# Shaping a nanobody against a PsbP C-terminal domain-containing protein

The target, a PsbP C-terminal domain-containing protein from unclassified Acidobacteriota: MRRPVALAVVLLTLAVSASAKEYQSSFGFTVDIPDNWLALTKLAIEENPALAGAPGANVGTLDPKVLQDLKAKVENGDFEMFFDRATSDAAFADNINVRVGQGKIPGTPDETKAKCTAYAQALAKFAKRTLAVAPCETRTVGALPMFYVEYEGFVAGTVTMQYQVARPDGKLIFLTATCKRASLDKFRPDFEAIVKSIRFS

The starting nanobody (VHH): QVQLVESGGGLVQPGGSLRLSCAASGFTLLGYIVNWYRQVPGQGLEWVTSIQTGGTADYADSVKGRFTVSRDNPKSTVSLQMNSLKPEDTGVYYCMAQNVFVPEFEHWGQGTQVTVSS

Predicted complex (target, then binder):
Amino acid sequence: MRRPVALAVVLLTLAVSASAKEYQSSFGFTVDIPDNWLALTKLAIEENPALAGAPGANVGTLDPKVLQDLKAKVENGDFEMFFDRATSDAAFADNINVRVGQGKIPGTPDETKAKCTAYAQALAKFAKRTLAVAPCETRTVGALPMFYVEYEGFVAGTVTMQYQVARPDGKLIFLTATCKRASLDKFRPDFEAIVKSIRFS
Amino acid sequence: QVQLVESGGGLVQPGGSLRLSCAASGFTLLGYIVNWYRQVPGQGLEWVTSIQTGGTADYADSVKGRFTVSRDNPKSTVSLQMNSLKPEDTGVYYCMAQNVFVPEFEHWGQGTQVTVSS
């Protein structure tokens, strides 16, 4: 073949993509988190006790007292958190929180509609105002059925995106991402990749 | 113990002023949105005002222009200045701290009574 040049020189521009680490959640799932994210989990704190005390090096300009408060709640088992260092700044630390709760993944369109109605009503009560809740739907992510809801974040200028997925024991894992609206185009693909990496065992 | 502590309630005549305070005990209010609610006799719980971590505030229409919420981050306190008080402002005032990262995680105060009566 006299003209192989166009084939051999195509460099994949994927070299910029950060690698990810496997994290074992204390809530009974495993997930891949990009290396440039900060994990605030019981295991991460145990492996590096200074993790929550490092100012600015962890997440933008997150105040050390705020980080220590979050660390205490993680150690208490209230939730786990992951921060996106690339999109976090002085205005807001873009993040995912993870917690366990009760509920059921809808199995039919009518069940999905009913859950979305109930969710919007609960949010309005919580926020003391009506929030637009869209999308609100059941999705398949990899092989897993998940409930997805997206709404205006409680912090002004943010967006909240939540996935719910059933554990083998029937409890739900809630993965709730909140980011600045300006961050959304970069943050959303990373969040979707993280959710797609969820596995049990 | 982790709790919010309100103070500054009392009896005041119509047109008078009160200043309520809300202080965190056992935790810091940094990283929290702080809200004020009131329970008016014969009515349910009513939202009054919210203040963001950076100090941006929002108010219910019924109090706008009369009430001012502020926060002192070094002191980990939030204050509610209530001017031009009316009998319909009578109620139990609660502060509630809502975590900016996990909004479902709330701390509630015990409440302080405000009575506006001639």

The site on the target combines helical residues (Lys65, Val66, Asp69, Leu70, Lys73, Phe126), strand residues (Met81, Asn97, Arg99) and loop residues (Leu62, Phe79, Phe92, Ala93, Phe154, Val155). Of the nanobody's binding loops, CDR3 makes most of the starting contacts, with help from CDR1. Numbering runs sequentially along each chain and follows no antibody scheme.

All structures and binding effects here are predictions; none has been measured. Each variant is built on and compared with the current lead, the best design so far.

## CDR3 and the neighbouring loops

What does E106A do in CDR3? It is predicted to strengthen binding and becomes the current lead. Glu106 only grazes target Phe126, and alanine makes no lasting contact. The gain may come from shedding a poorly placed charge, since no new contact explains it.

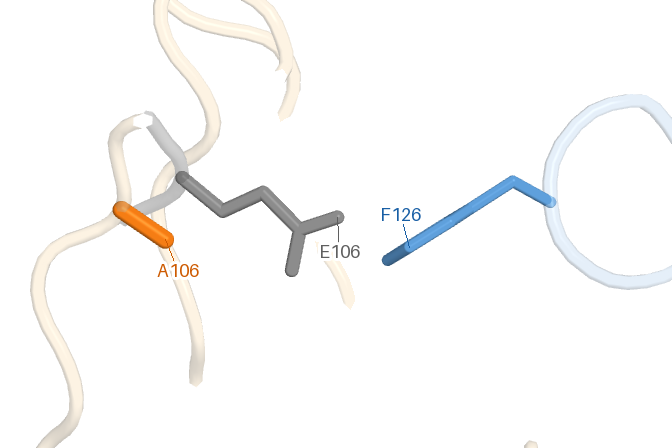
E106A beside target Phe126, with the old side chain gray, the new one orange and target residues blue. These views use one predicted model apiece and draw its polar contacts as dashes; only those that persist from model to model count as bonds in the text.

How does G31S/P103F fare? The pair is predicted to be harmless but brings no gain, so it is dropped. In CDR1, Ser31 rests against target Val66, which glycine hardly reaches. In CDR3, Phe103 meets target Phe154 as proline does. Binder Tyr32 loses its hydrogen bond and packing with target Asp69, perhaps offsetting any benefit.

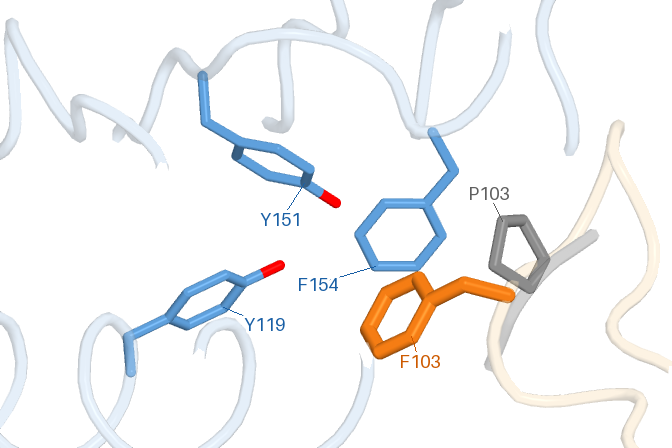
P103F with target Tyr119, Tyr151 and Phe154.

Does T53S in CDR2 make a difference? Predicted binding is about the same, and the current lead stays. Neither threonine nor serine touches the target steadily, so the missing methyl group probably matters little.

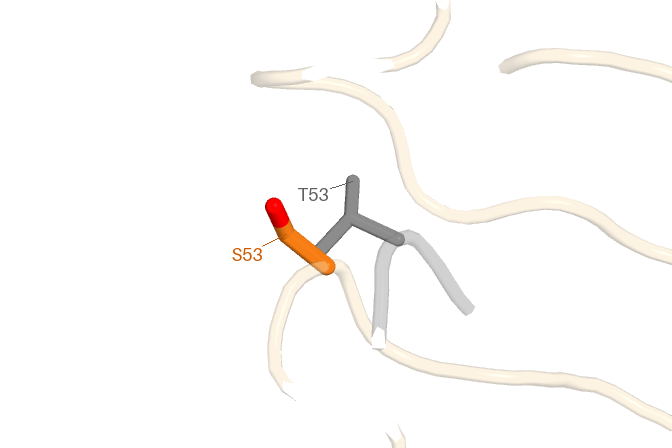
T53S, with no target residue near enough to draw.

## CDR3 at the Leu70 and Phe126 surfaces

What follows from F101Y/A106R? This variant is expected to be a stronger binder, and both mutations join the current lead. Tyr101 keeps phenylalanine's contacts in a hydrophobic pocket formed by target Leu62, Leu70, Met81, Phe92 and Ala93, along with its backbone hydrogen bond to target Asn97. It also reaches target Val66 and Phe83 and hydrogen-bonds to the Ala93 backbone.

Unlike alanine, Arg106 lies against target Phe126 and hydrogen-bonds to its backbone. Either mutation could account for the gain.

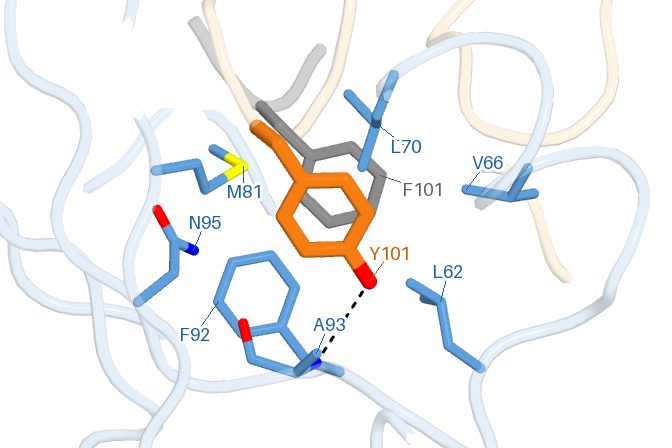
F101Y among target Leu62, Val66, Leu70, Met81, Phe92 and Ala93.

What happens with N99D/Y101F? It underperforms badly in silico and is discarded. No reliable pose emerges, so the new contacts are unknown. Phenylalanine lacks the tyrosine hydroxyl, and aspartate puts a charge where Asn99 skims target Asp69, Leu70 and Lys73. Either change might be costly.

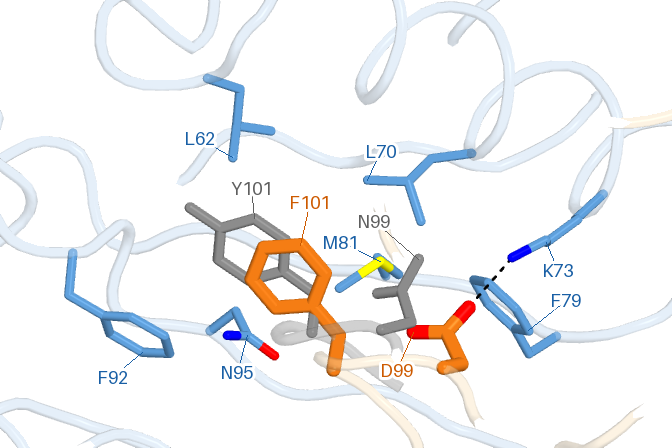
N99D/Y101F with target Leu62, Leu70, Lys73, Met81 and Phe92.

What about Y101E/R106P? This pair is predicted to weaken binding greatly and is not kept. The model cannot place it with confidence. Glutamate would bring a charge into the oily pocket, while proline would constrain the loop and remove arginine's reach to target Phe126.

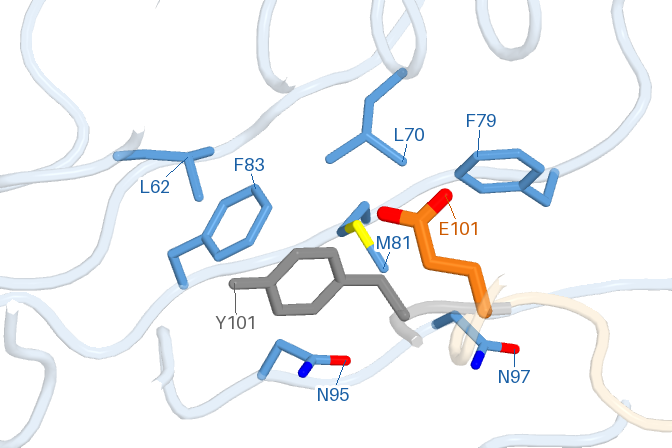
Y101E laid onto the earlier design's pose, near target Leu62, Leu70, Met81 and Phe83.

## The flanks at Lys73 and Ala156

How does Q52L/F105E compare? It is expected to be a weaker binder, so the current lead stands. In CDR2, Gln52 brushes target Phe154, Val155 and Ala156, whereas leucine brushes only Ala156. In CDR3, Glu105 replaces phenylalanine's packing against target Lys73 with a salt bridge, and binder Tyr32 loses its hydrogen bond to target Asp69. The new charge pair apparently fails to repay these losses.

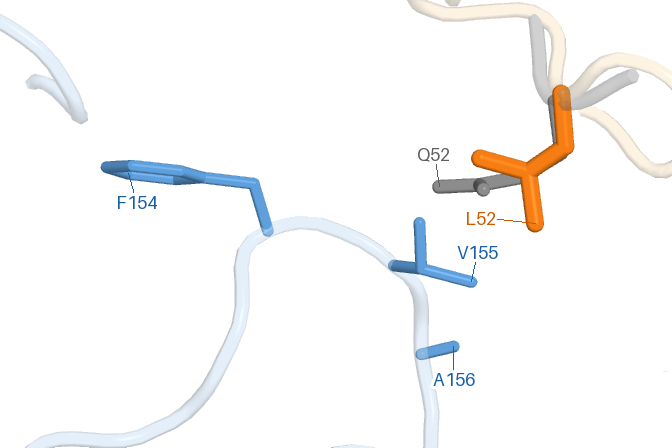
Q52L beside target Phe154, Val155 and Ala156.

## The middle of CDR3 and its surroundings

What does Y101D do by itself? It is predicted to be very harmful, leaves no dependable pose and is rejected. Short, charged aspartate probably cannot replace a ring that spans target Leu62, Leu70, Met81 and Phe92. Here the loss traces to position 101 alone.

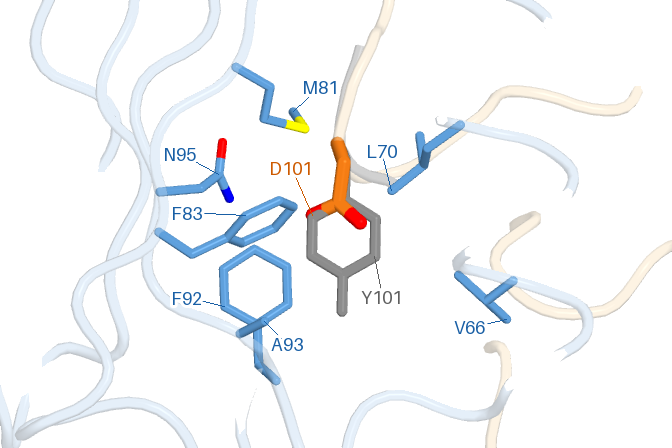
Y101D laid onto the earlier design's pose, near target Val66, Leu70, Met81 and Phe92.

Where does V102N/R106Q land? It performs about level with the current lead in silico and is not adopted. Asn102 keeps valine's contact with target Phe79 but loses the one with Asn97. Gln106 still leans on target Phe126 without arginine's hydrogen bond, suggesting that this bond is dispensable.

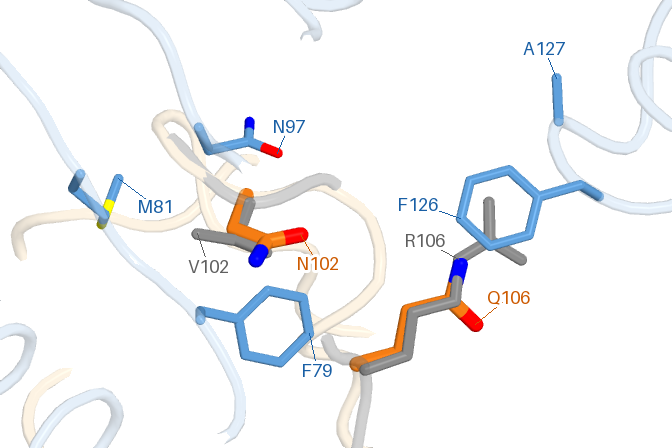
V102N/R106Q with target Phe79, Met81, Asn97 and Phe126.

What is the effect of Y101V/R106A? The variant is expected to be a much weaker binder and is set aside, its placement unresolved. Valine is hydrophobic but probably too small to fill tyrosine's space. Ala106 would give up the contact with target Phe126, though an earlier lead docks with alanine there, which points suspicion toward Val101.

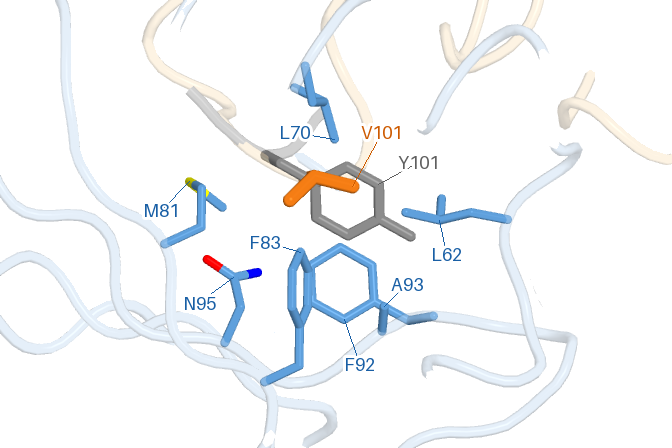
Y101V among target Leu62, Leu70, Met81 and Phe92.

And I33P/Y101M? A large loss of binding is predicted, with no trustworthy pose, and neither mutation is kept. Flexible methionine lacks tyrosine's flat ring and hydroxyl. Proline may distort CDR1 where Ile33 sits against target Phe154 and Val155. The two effects cannot be separated.

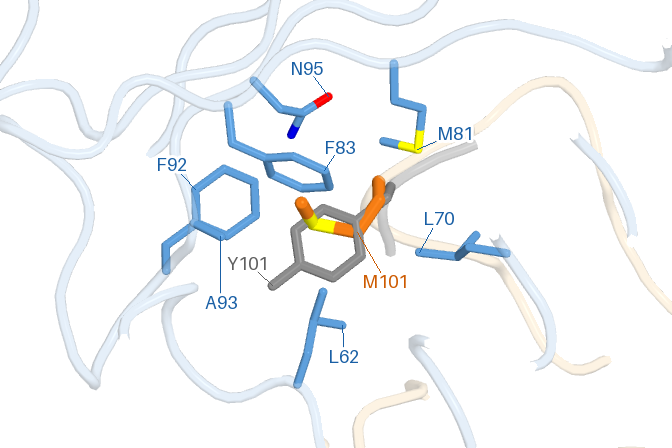
Y101M among target Leu62, Leu70, Met81 and Phe92.

What comes of V100N/P103S? It outperforms the current lead in silico and takes its place. Asn100 touches target Val155 as valine does, while Ser103 keeps proline's contact with target Phe154 and gives up Phe126. These contacts do not explain the gain; the more polar, less constrained loop may simply settle more easily.

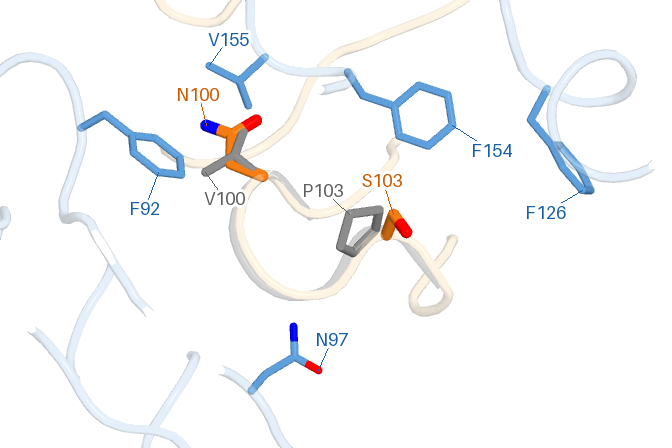
V100N/P103S with target Phe92, Asn97, Phe126, Phe154 and Val155.

How does the design respond to Q98F/Y101H? The pair is predicted to weaken binding sharply and is dropped. Without a credible pose, any reason is tentative. Histidine's smaller, more polar ring may suit the pocket poorly, and phenylalanine may crowd the spot where Gln98 lightly meets target Phe126 and Phe154.

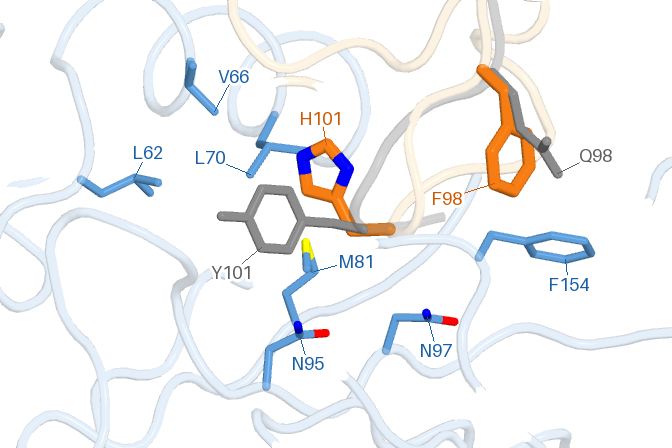
Q98F/Y101H laid onto the earlier design's pose, near target Leu62, Leu70, Met81 and Phe154.

What does V102R/R106N bring? It underperforms by a wide margin in silico and is discarded. Its docking is uncertain even though Tyr101 remains. Long, charged arginine may not fit where Val102 meets target Phe79 and Asn97, and Asn106 may be too short to reach target Phe126 as Arg106 does.

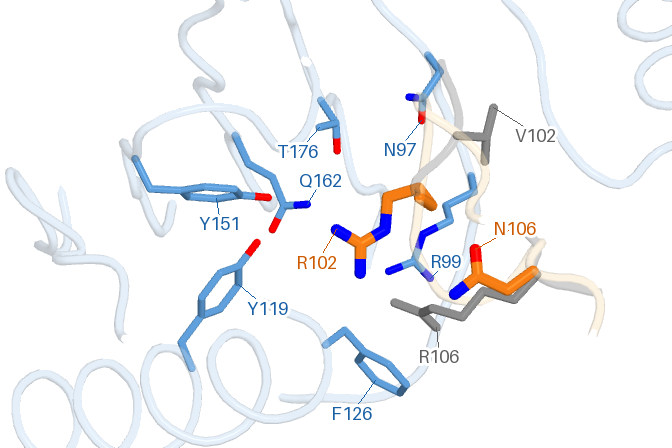
V102R/R106N laid onto the earlier design's pose, near target Asn97, Arg99 and Phe126.

What does Y101F do alone? It is predicted to be very harmful, so tyrosine stays. Phenylalanine retains most pocket contacts and the backbone hydrogen bond to target Asn97, and it picks up target Asn95. However, it loses target Val66 and the hydrogen bond to the Ala93 backbone, while binder Gln52 comes away from target Ala156. Because the side chains differ only by a hydroxyl, that group likely anchors the ring.

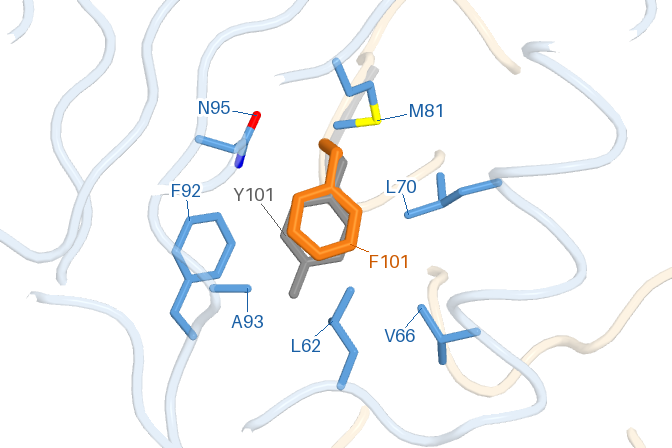
Y101F among target Val66, Leu70, Phe92, Ala93 and Asn95.

## CDR2, the Lys73 flank and the pocket

Does D58E/F105L shift the balance? It is predicted to be neutral, and the current lead is retained. In CDR2, Glu58 forms a salt bridge with target Arg129, whereas aspartate has no steady partner. Leu105 lies against target Lys73 as phenylalanine does, hinting that a ring is optional there.

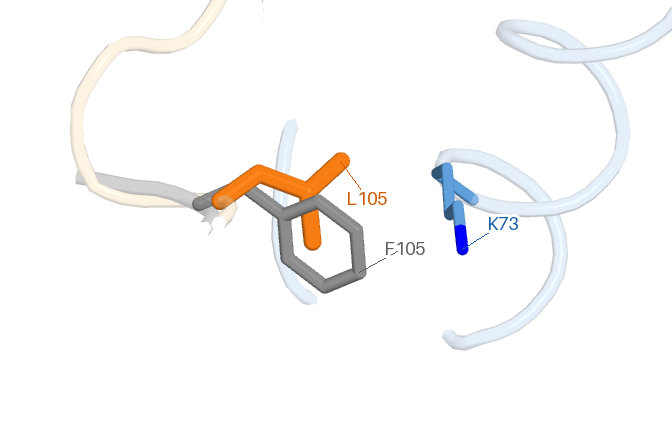
F105L beside target Lys73.

How does Y101N/F105L perform? It is expected to be a far weaker binder and is not carried forward. Asn101 hydrogen-bonds to the target's Ala93 backbone but packs against only Phe92 and Asn95, and the backbone bond to target Asn97 disappears. Binder Gln52 also loses target Ala156. Leu105 still meets target Lys73 and is tolerated in the previous variant, so Asn101 is the likelier cause: the Ala93 bond seems insufficient without the ring.

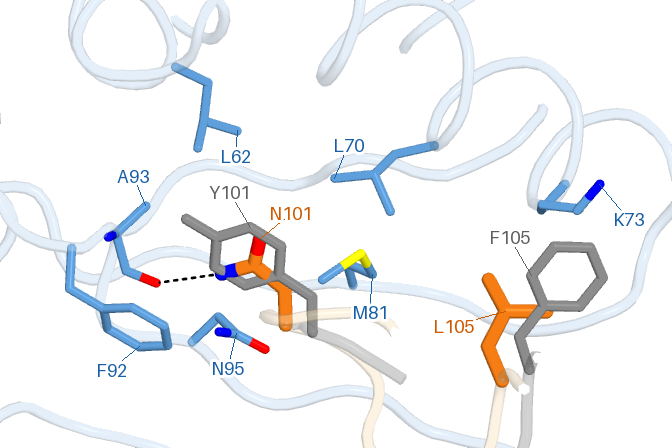
Y101N/F105L with target Leu70, Lys73, Phe92, Ala93 and Asn95.

## The whole interface

The best design overall carries V100N/F101Y/P103S/E106R relative to the start: QVQLVESGGGLVQPGGSLRLSCAASGFTLLGYIVNWYRQVPGQGLEWVTSIQTGGTADYADSVKGRFTVSRDNPKSTVSLQMNSLKPEDTGVYYCMAQNNYVSEFRHWGQGTQVTVSS

It is expected to be a much stronger binder than the starting nanobody, although confidence in its modelled interface is moderate.

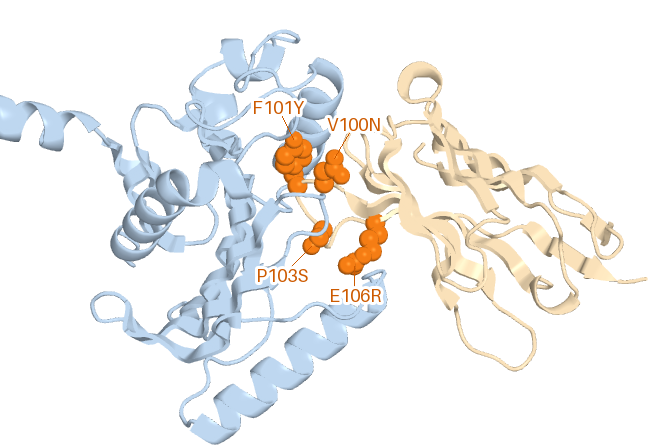
The final complex, with the target pale blue, the binder pale orange and side chains that differ from the start as orange spheres.

Above all, the predictions favor tyrosine at binder position 101, with its ring among target Leu62, Val66, Leu70, Met81 and Phe92 and its hydroxyl at the Ala93 backbone. Nearby, they favor Asn100 and Ser103 as a pair, and a compact residue at 102 against target Phe79. Phenylalanine or leucine at 105 appears to suit target Lys73, and arginine or glutamine at 106 appears to suit target Phe126, though these alternatives are seen only alongside other mutations.

In the final model, binder Tyr32 hydrogen-bonds to target Asp69 and Lys73, and binder Glu104 pairs with target Arg99; neither position is varied. Binder Ile33 and Gln52 hold the target's Phe154 to Ala156 loop through hydrophobic packing and hydrogen bonds, respectively.

The predictions argue against replacing Tyr101, even with phenylalanine. Less directly, they disfavor arginine at 102 and changes that cost Tyr32 its bond to target Asp69. Neither variant that adds a salt bridge improves predicted binding, so the priority they suggest is a well-filled pocket with a hydrogen bond to the target's backbone.